Client: The target is the bacterial Pleckstrin homology domain-containing protein from Bombilactobacillus bombi.

Target sequence: MNNRIEVNDKRLTIVPIGLDKLWSFKSKLSIPLDHVVGATIDAGIWKDQKGIRNPGLGLPNKLAGTFISQGERTFWNAIIKDDPIVIQLRNEEFVRIVVSMPRSQARQIVDRINSSI

Starting nanobody: QVQLVESGGGMVQPGGSLRLSCAASGFGFSLYAMAWVRRAPGKGPEWVSTIRAIDGKTYYADSVKGRFTISRDNAKNTLYLQMNSLKPEDTALYYCARADPGNRDYGSLNFDYWGQGTQVTVSS

Consultant: All structures and binding effects here are predictions from modelled interfaces, not measurements.

Client: Numbering sequentially along each chain, tell me what Y106F does to affinity for the target.

Consultant: It lowers predicted affinity sharply, so the starting design remains the current lead. In CDR3, Tyr106 hydrogen-bonds to target Asp42 and rests against target Gly44. Phenylalanine keeps the ring but lacks the hydroxyl, and the candidate has no reliable pose, which suggests that bond matters.

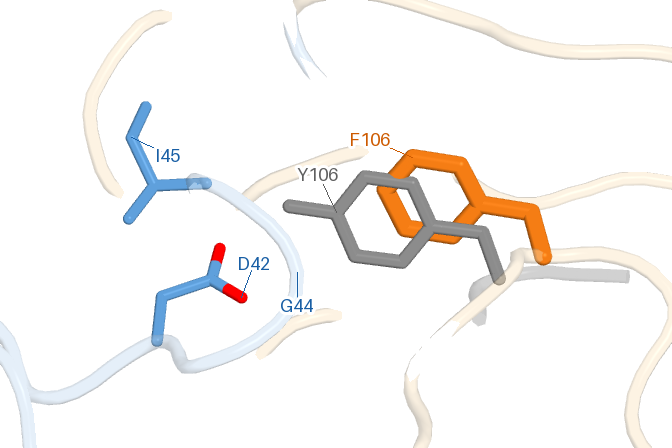
Y106F overlaid on the earlier pose, with the old side chain gray, the new one orange, and target Asp42, Gly44 and Ile45 blue. The close-ups each come from a single predicted structure, whose polar contacts are dashed; a bond that most other predictions lack is treated as absent in the text.

Client: Would the R52A, A53G, G102R candidate bind less well than the current lead?

Consultant: Yes, it is predicted to bind less well. In CDR2, alanine cannot keep Arg52's salt bridge to target Asp48. Binder Ala53 only grazes target Thr40, as CDR3's Gly102 does target Ala43 and Arg103. Arginine there might repel Arg103, but the pose is uncertain and the effects are inseparable.

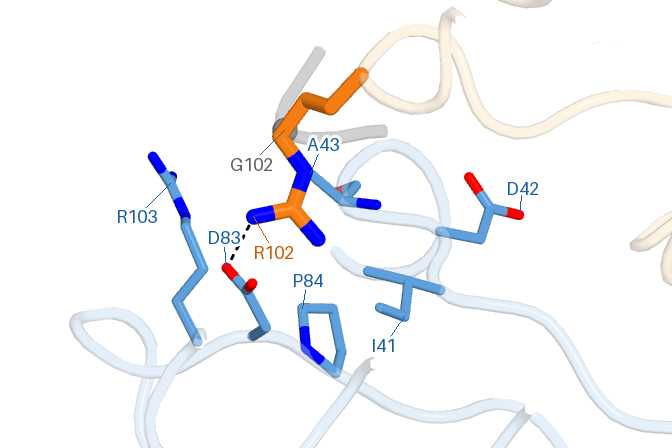
G102R with target Ala43, Asp83 and Arg103.

Client: Is N103S expected to increase affinity for the target?

Consultant: Yes, an increase is expected, and this becomes the current lead. Asparagine and serine at this CDR3 position make the same backbone-to-backbone hydrogen bond with target Gly44, so the contacts don't explain the gain.

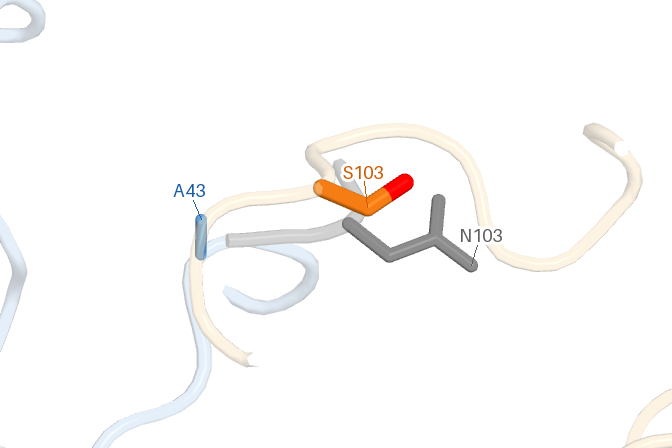
N103S beside target Ala43.

Client: What do A53R, G102A and R104A together do to affinity?

Consultant: They lower it greatly in the prediction, leaving no dependable pose. CDR3's Arg104 lies against target Ala43, Trp46 and Ile80, a hydrophobic patch that alanine is probably too short to cover. Binder positions 53 and 102 made only light contact, but enlarging them could also contribute.

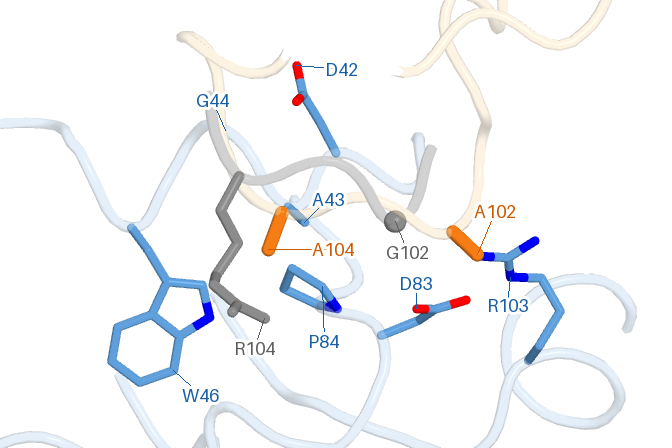
R104A and G102A overlaid on the earlier pose, with target Ala43, Trp46 and Arg103.

Client: Would R52M, A53Y and Y106T together bind less well than the current lead?

Consultant: Yes, far less well by prediction, with no trustworthy placement. Methionine lacks the charge that paired binder Arg52 with target Asp48, and threonine lacks the reach of Tyr106 toward target Asp42 and Gly44. Position 53 also gains bulk beside target Thr40. Any of these could be costly.

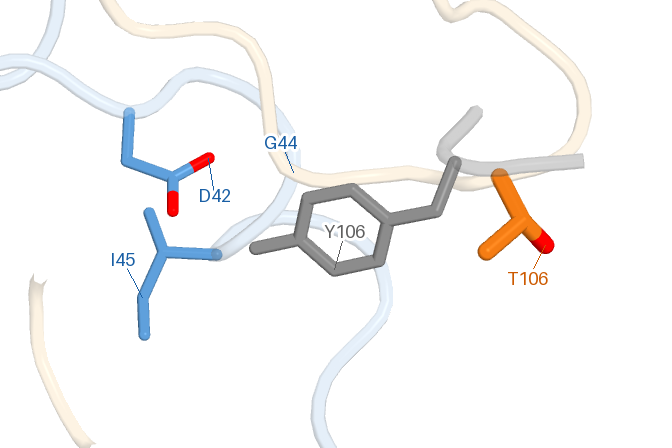
Y106T overlaid on the earlier pose, with target Asp42 and Gly44.

Client: Is R104L expected to increase affinity?

Consultant: No, essentially no change is expected, and the current lead keeps Arg104. Leucine touches the same target residues, Ala43, Trp46 and Ile80. That suggests arginine serves here mainly through its hydrocarbon stem, with its charge dispensable.

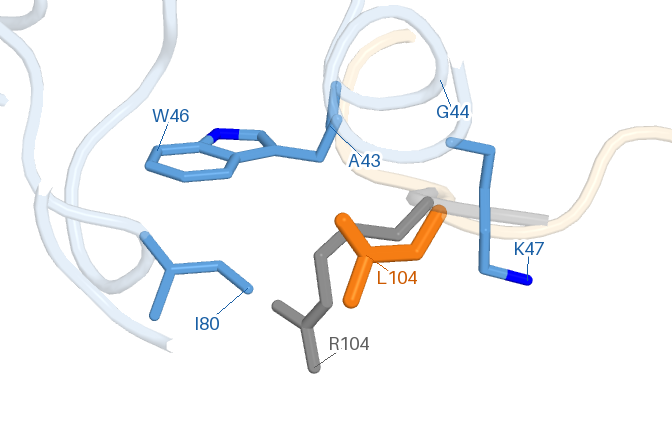
R104L with target Ala43, Trp46 and Ile80.

Client: Tell me what I54R does to affinity.

Consultant: It lowers computed affinity steeply. Ile54, in CDR2, sits against Val86 and Gln88 on a target strand. The arginine candidate cannot be placed with confidence, plausibly because a long, charged side chain is costly to bury where a nonpolar one fitted.

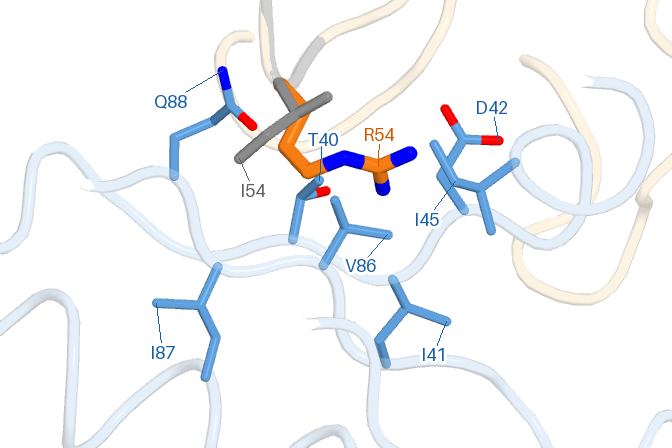
I54R overlaid on the earlier pose, with target Thr40, Val86 and Gln88.

Client: Would I54F bind less well than the current lead?

Consultant: No, it is predicted to bind better, and it joins N103S in the current lead. Phe54 keeps target Gln88 and trades Val86 for Gly38, Ala39 and Thr40, small strand residues that probably offer a flat bed for a ring. Binder Lys57 also gains a salt bridge, and Tyr59 a hydrogen bond, to target Asp48, while binder Asp100 loses its salt bridge to target Arg103.

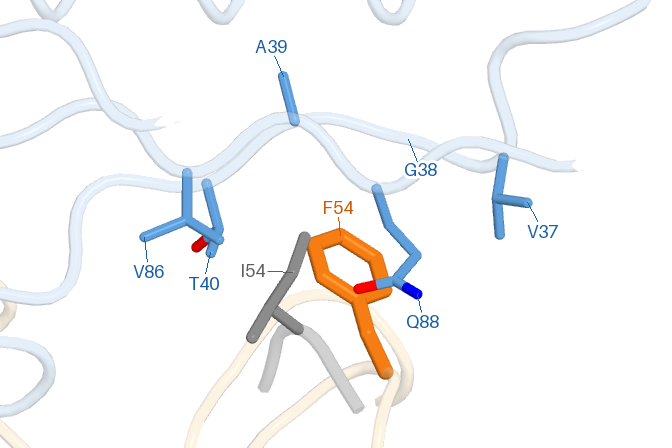
I54F with target Gly38, Ala39, Thr40 and Gln88.

Client: Are L31Y, F54T and Y59N together expected to increase affinity?

Consultant: No, a large decrease is expected, and no convincing pose emerges. In the current lead, CDR1's Leu31 hydrogen-bonds through its backbone to target Thr40 and touches target Asn114. Tyrosine may crowd that spot, while the other replacements remove the ring over the target strands and the Tyr59 hydroxyl that reached target Asp48. None can be blamed alone.

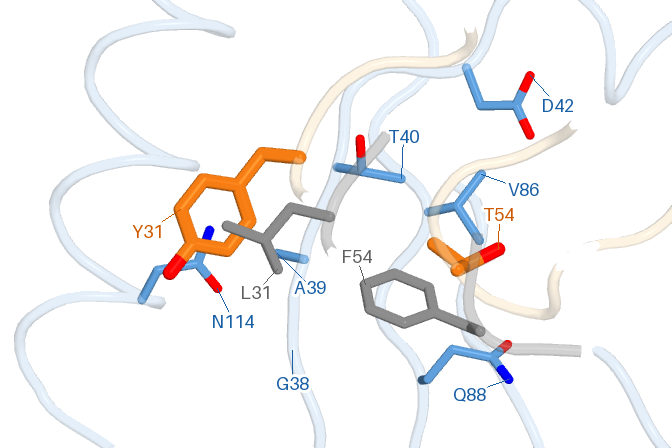
F54T and L31Y with target Gly38, Thr40, Gln88 and Asn114.

Client: Tell me what P101Y does to affinity.

Consultant: It leaves predicted affinity about unchanged, so Pro101 stays in CDR3. Tyrosine keeps the backbone hydrogen bond with target Ala43 and leans on Asp42 instead of Ile41. Binder Phe54 reaches target Val37, and binder Asp100 regains target Arg103. Meanwhile, binder Asp55, Tyr59 and Ser103 lose their bonds to target Arg96, Asp48 and Gly44, respectively. The gains and losses may cancel.

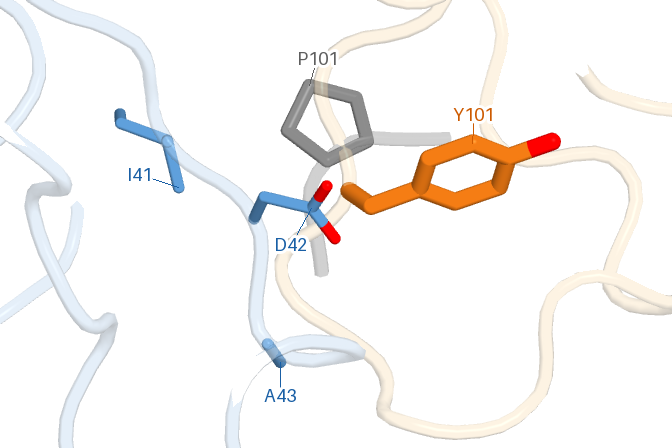
P101Y with target Ile41, Asp42 and Ala43.

Client: Would R104I bind less well than the current lead?

Consultant: Yes, weaker binding is predicted. Isoleucine keeps arginine's contacts with target Ala43 and Ile80 and adds Trp46 and Lys47. However, binder Asp55 and Tyr59 lose their bonds to target Arg96 and Asp48, and binder Tyr106 no longer presses against target Asp42. Since leucine was tolerated in an earlier lead, isoleucine's branching near the backbone may be shifting the fit.

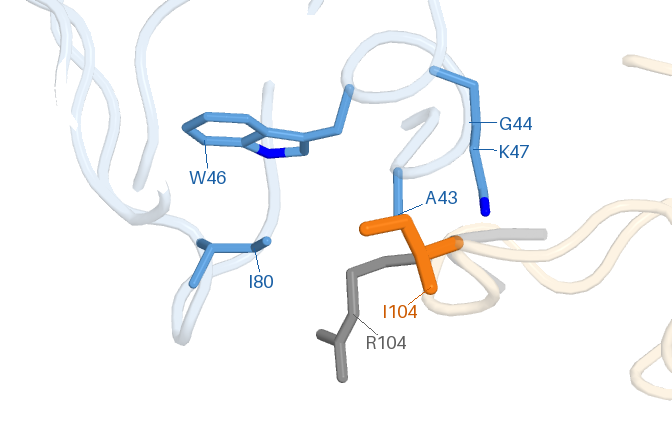
R104I with target Ala43, Trp46, Lys47 and Ile80.

Client: Are G28S, S30R and R104Y together expected to increase affinity?

Consultant: Yes, an increase is expected, and all three enter the current lead. Tyr104 keeps target Ala43 and Ile80, adds Trp46, and hydrogen-bonds to the Ile80 backbone, a good match for a ring with a polar tip. In CDR1, Arg30 bonds to the backbone of target Val37, where serine had no lasting contact. Position 28 has none before or after. Either new interaction could account for the gain.

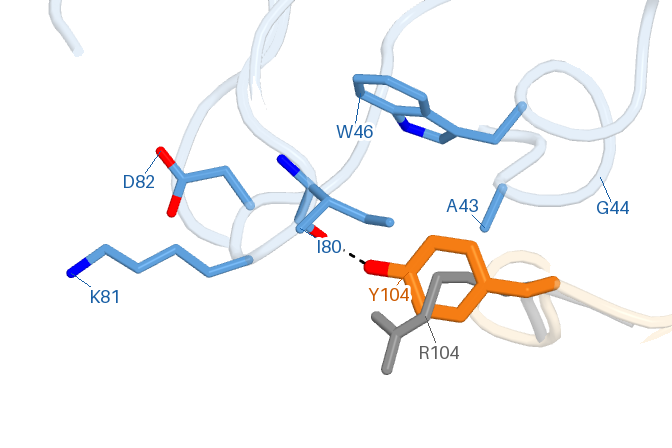
R104Y with target Ala43, Trp46 and Ile80.

Client: Tell me what F54L, D55Q and Y106I do to affinity.

Consultant: Together they lower predicted affinity greatly. Leu54 keeps phenylalanine's contacts, but in CDR2 Gln55 reduces the salt bridge with target Arg96 to a hydrogen bond. Ile106 gives up target Asp42 and Gly44, which binder Arg52 takes over, and merely brushes target Lys47. Binder Tyr104 also loses target Trp46 and Ile80, suggesting that CDR3 is partly unseated.

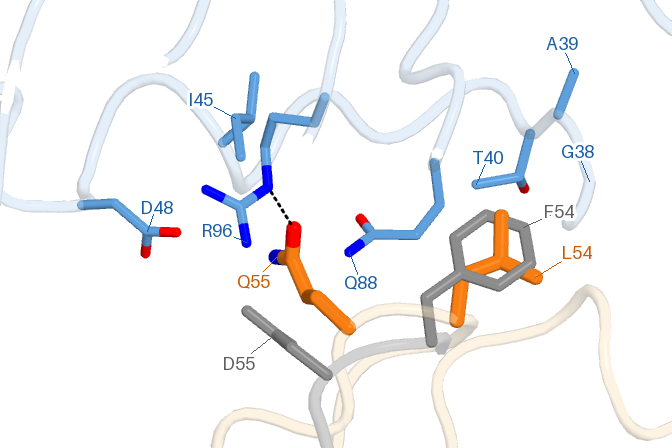
F54L and D55Q with target Gly38, Thr40, Gln88 and Arg96.

Client: Would L31T bind less well than the current lead?

Consultant: Yes, much less well in the model. Threonine keeps the backbone bond to target Thr40 but loses Asn114. Binder Phe54 leaves target Gly38 and Ala39, and binder Asp55 parts from target Arg96. New contacts, from binder Tyr32 to target Arg107 and from binder Arg52 and Phe54 to target Asp42, apparently don't compensate. Leucine may help hold CDR2 in register on the target.

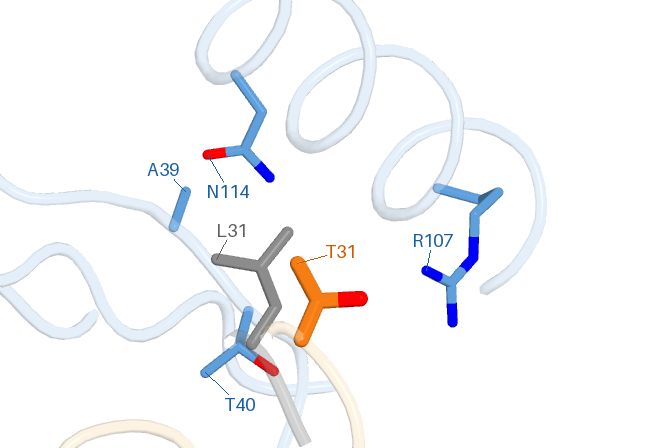
L31T with target Thr40, Arg107 and Asn114.

Client: Are A99V, Y104S and N110D together expected to increase affinity?

Consultant: No, a decrease is expected. Ser104 retains only target Ala43, losing Trp46 and both the packing and the hydrogen bond at Ile80. That is a plausible cause, although CDR3 positions 99 and 110, which make no persistent target contact either way, could affect loop shape.

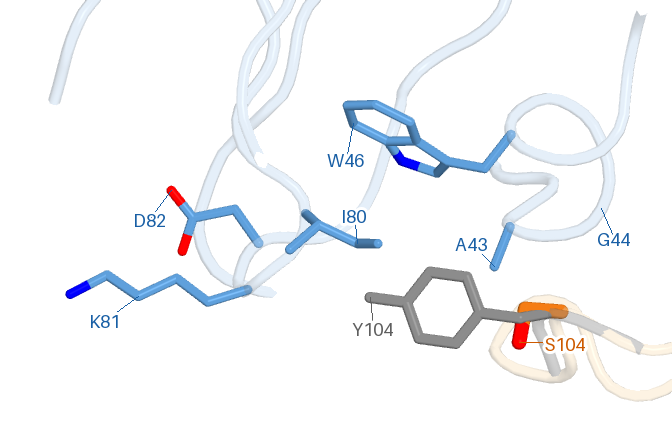
Y104S with target Ala43, Trp46 and Ile80.

Client: Tell me what P101Y does to affinity in the current lead, which now carries Ser28, Arg30 and Tyr104.

Consultant: It lowers predicted affinity sharply. Tyr101 lies against target Arg103, giving up proline's contact with Ile41 and backbone bond with Ala43. Binder Ser103 and Tyr104 lose their hydrogen bonds to target Gly44 and Ile80. Binder Arg52 replaces Tyr106 in packing against target Asp42, and binder Tyr59 meets target Lys47. The same replacement was neutral earlier, so perhaps a loop carrying Tyr104 has less room to adjust.

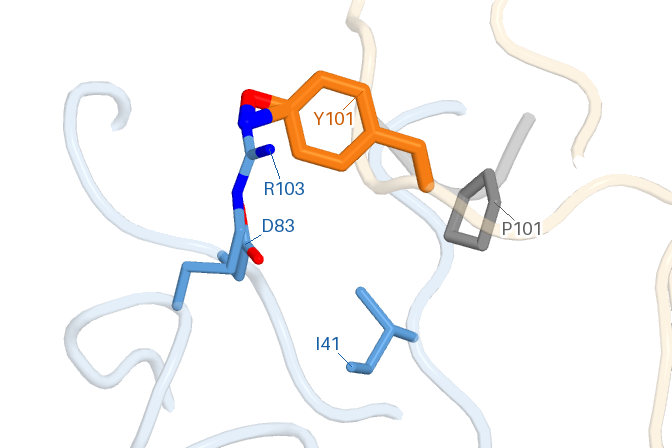
P101Y with target Ile41, Asp83 and Arg103.

Client: Would the F29L, D100R, Y104I candidate bind less well than the current lead?

Consultant: Yes, far weaker binding is predicted. Ile104 keeps target Ala43 and Ile80 and adds Lys47, but loses Trp46 and the hydrogen bond to the Ile80 backbone. Binder positions 29, in CDR1, and 100, in CDR3, have no stable target contact before or after. The contacts may not explain so large a drop, and altered loop shape or charge could contribute.

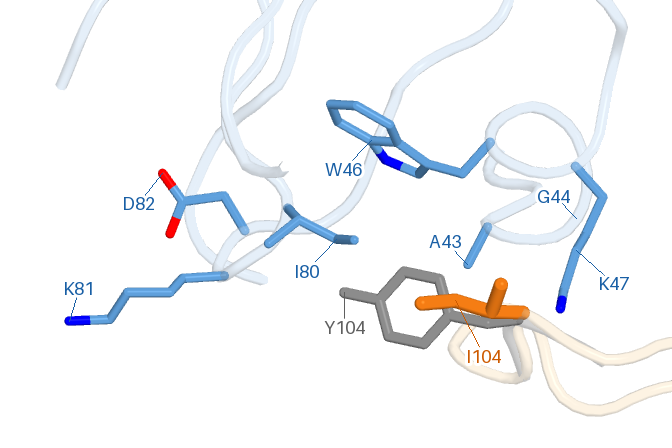
Y104I with target Ala43, Trp46, Lys47 and Ile80.

Client: Which candidate ranks best overall?

Consultant: The one carrying G28S, S30R, I54F, N103S and R104Y. It is predicted to bind far better than the start, with a confidently modelled interface.

Its sequence: QVQLVESGGGMVQPGGSLRLSCAASGFSFRLYAMAWVRRAPGKGPEWVSTIRAFDGKTYYADSVKGRFTISRDNAKNTLYLQMNSLKPEDTALYYCARADPGSYDYGSLNFDYWGQGTQVTVSS

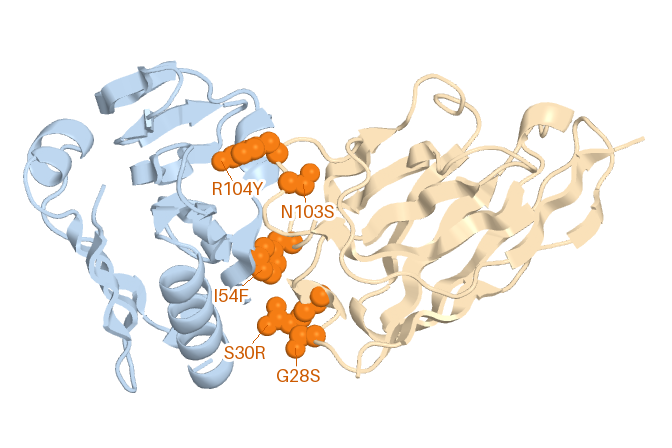
The whole final complex, with the target pale blue, the binder pale orange and side chains that differ from the start as orange spheres.

Client: What does this target want from a binder?

Consultant: The predictions favor aromatic side chains at binder positions 54, 104 and 106. Phe54 covers the target strands at Gly38 to Thr40 and Gln88. Tyr104 spans target Ala43, Trp46 and Ile80 and bonds to the Ile80 backbone, while Tyr106 offers its hydroxyl to target Asp42.

Around these, they favor complementary charges: binder Arg52 and Lys57 facing target Asp48, binder Asp55 facing target Arg96, and binder Asp105 facing target Lys47, though no single replacement tests these pairs. Binder Pro101, Ser103 and Arg30 bond to the target backbone at Ala43, Gly44 and Val37, respectively, and binder Leu31 reaches target Thr40 and Asn114.

On the binder, the predictions disfavor losing the hydroxyl at 106, arginine at 54, threonine at 31, and isoleucine or probably any small residue at 104. They also favor keeping proline at 101, where tyrosine is tolerated in one background and very costly in another.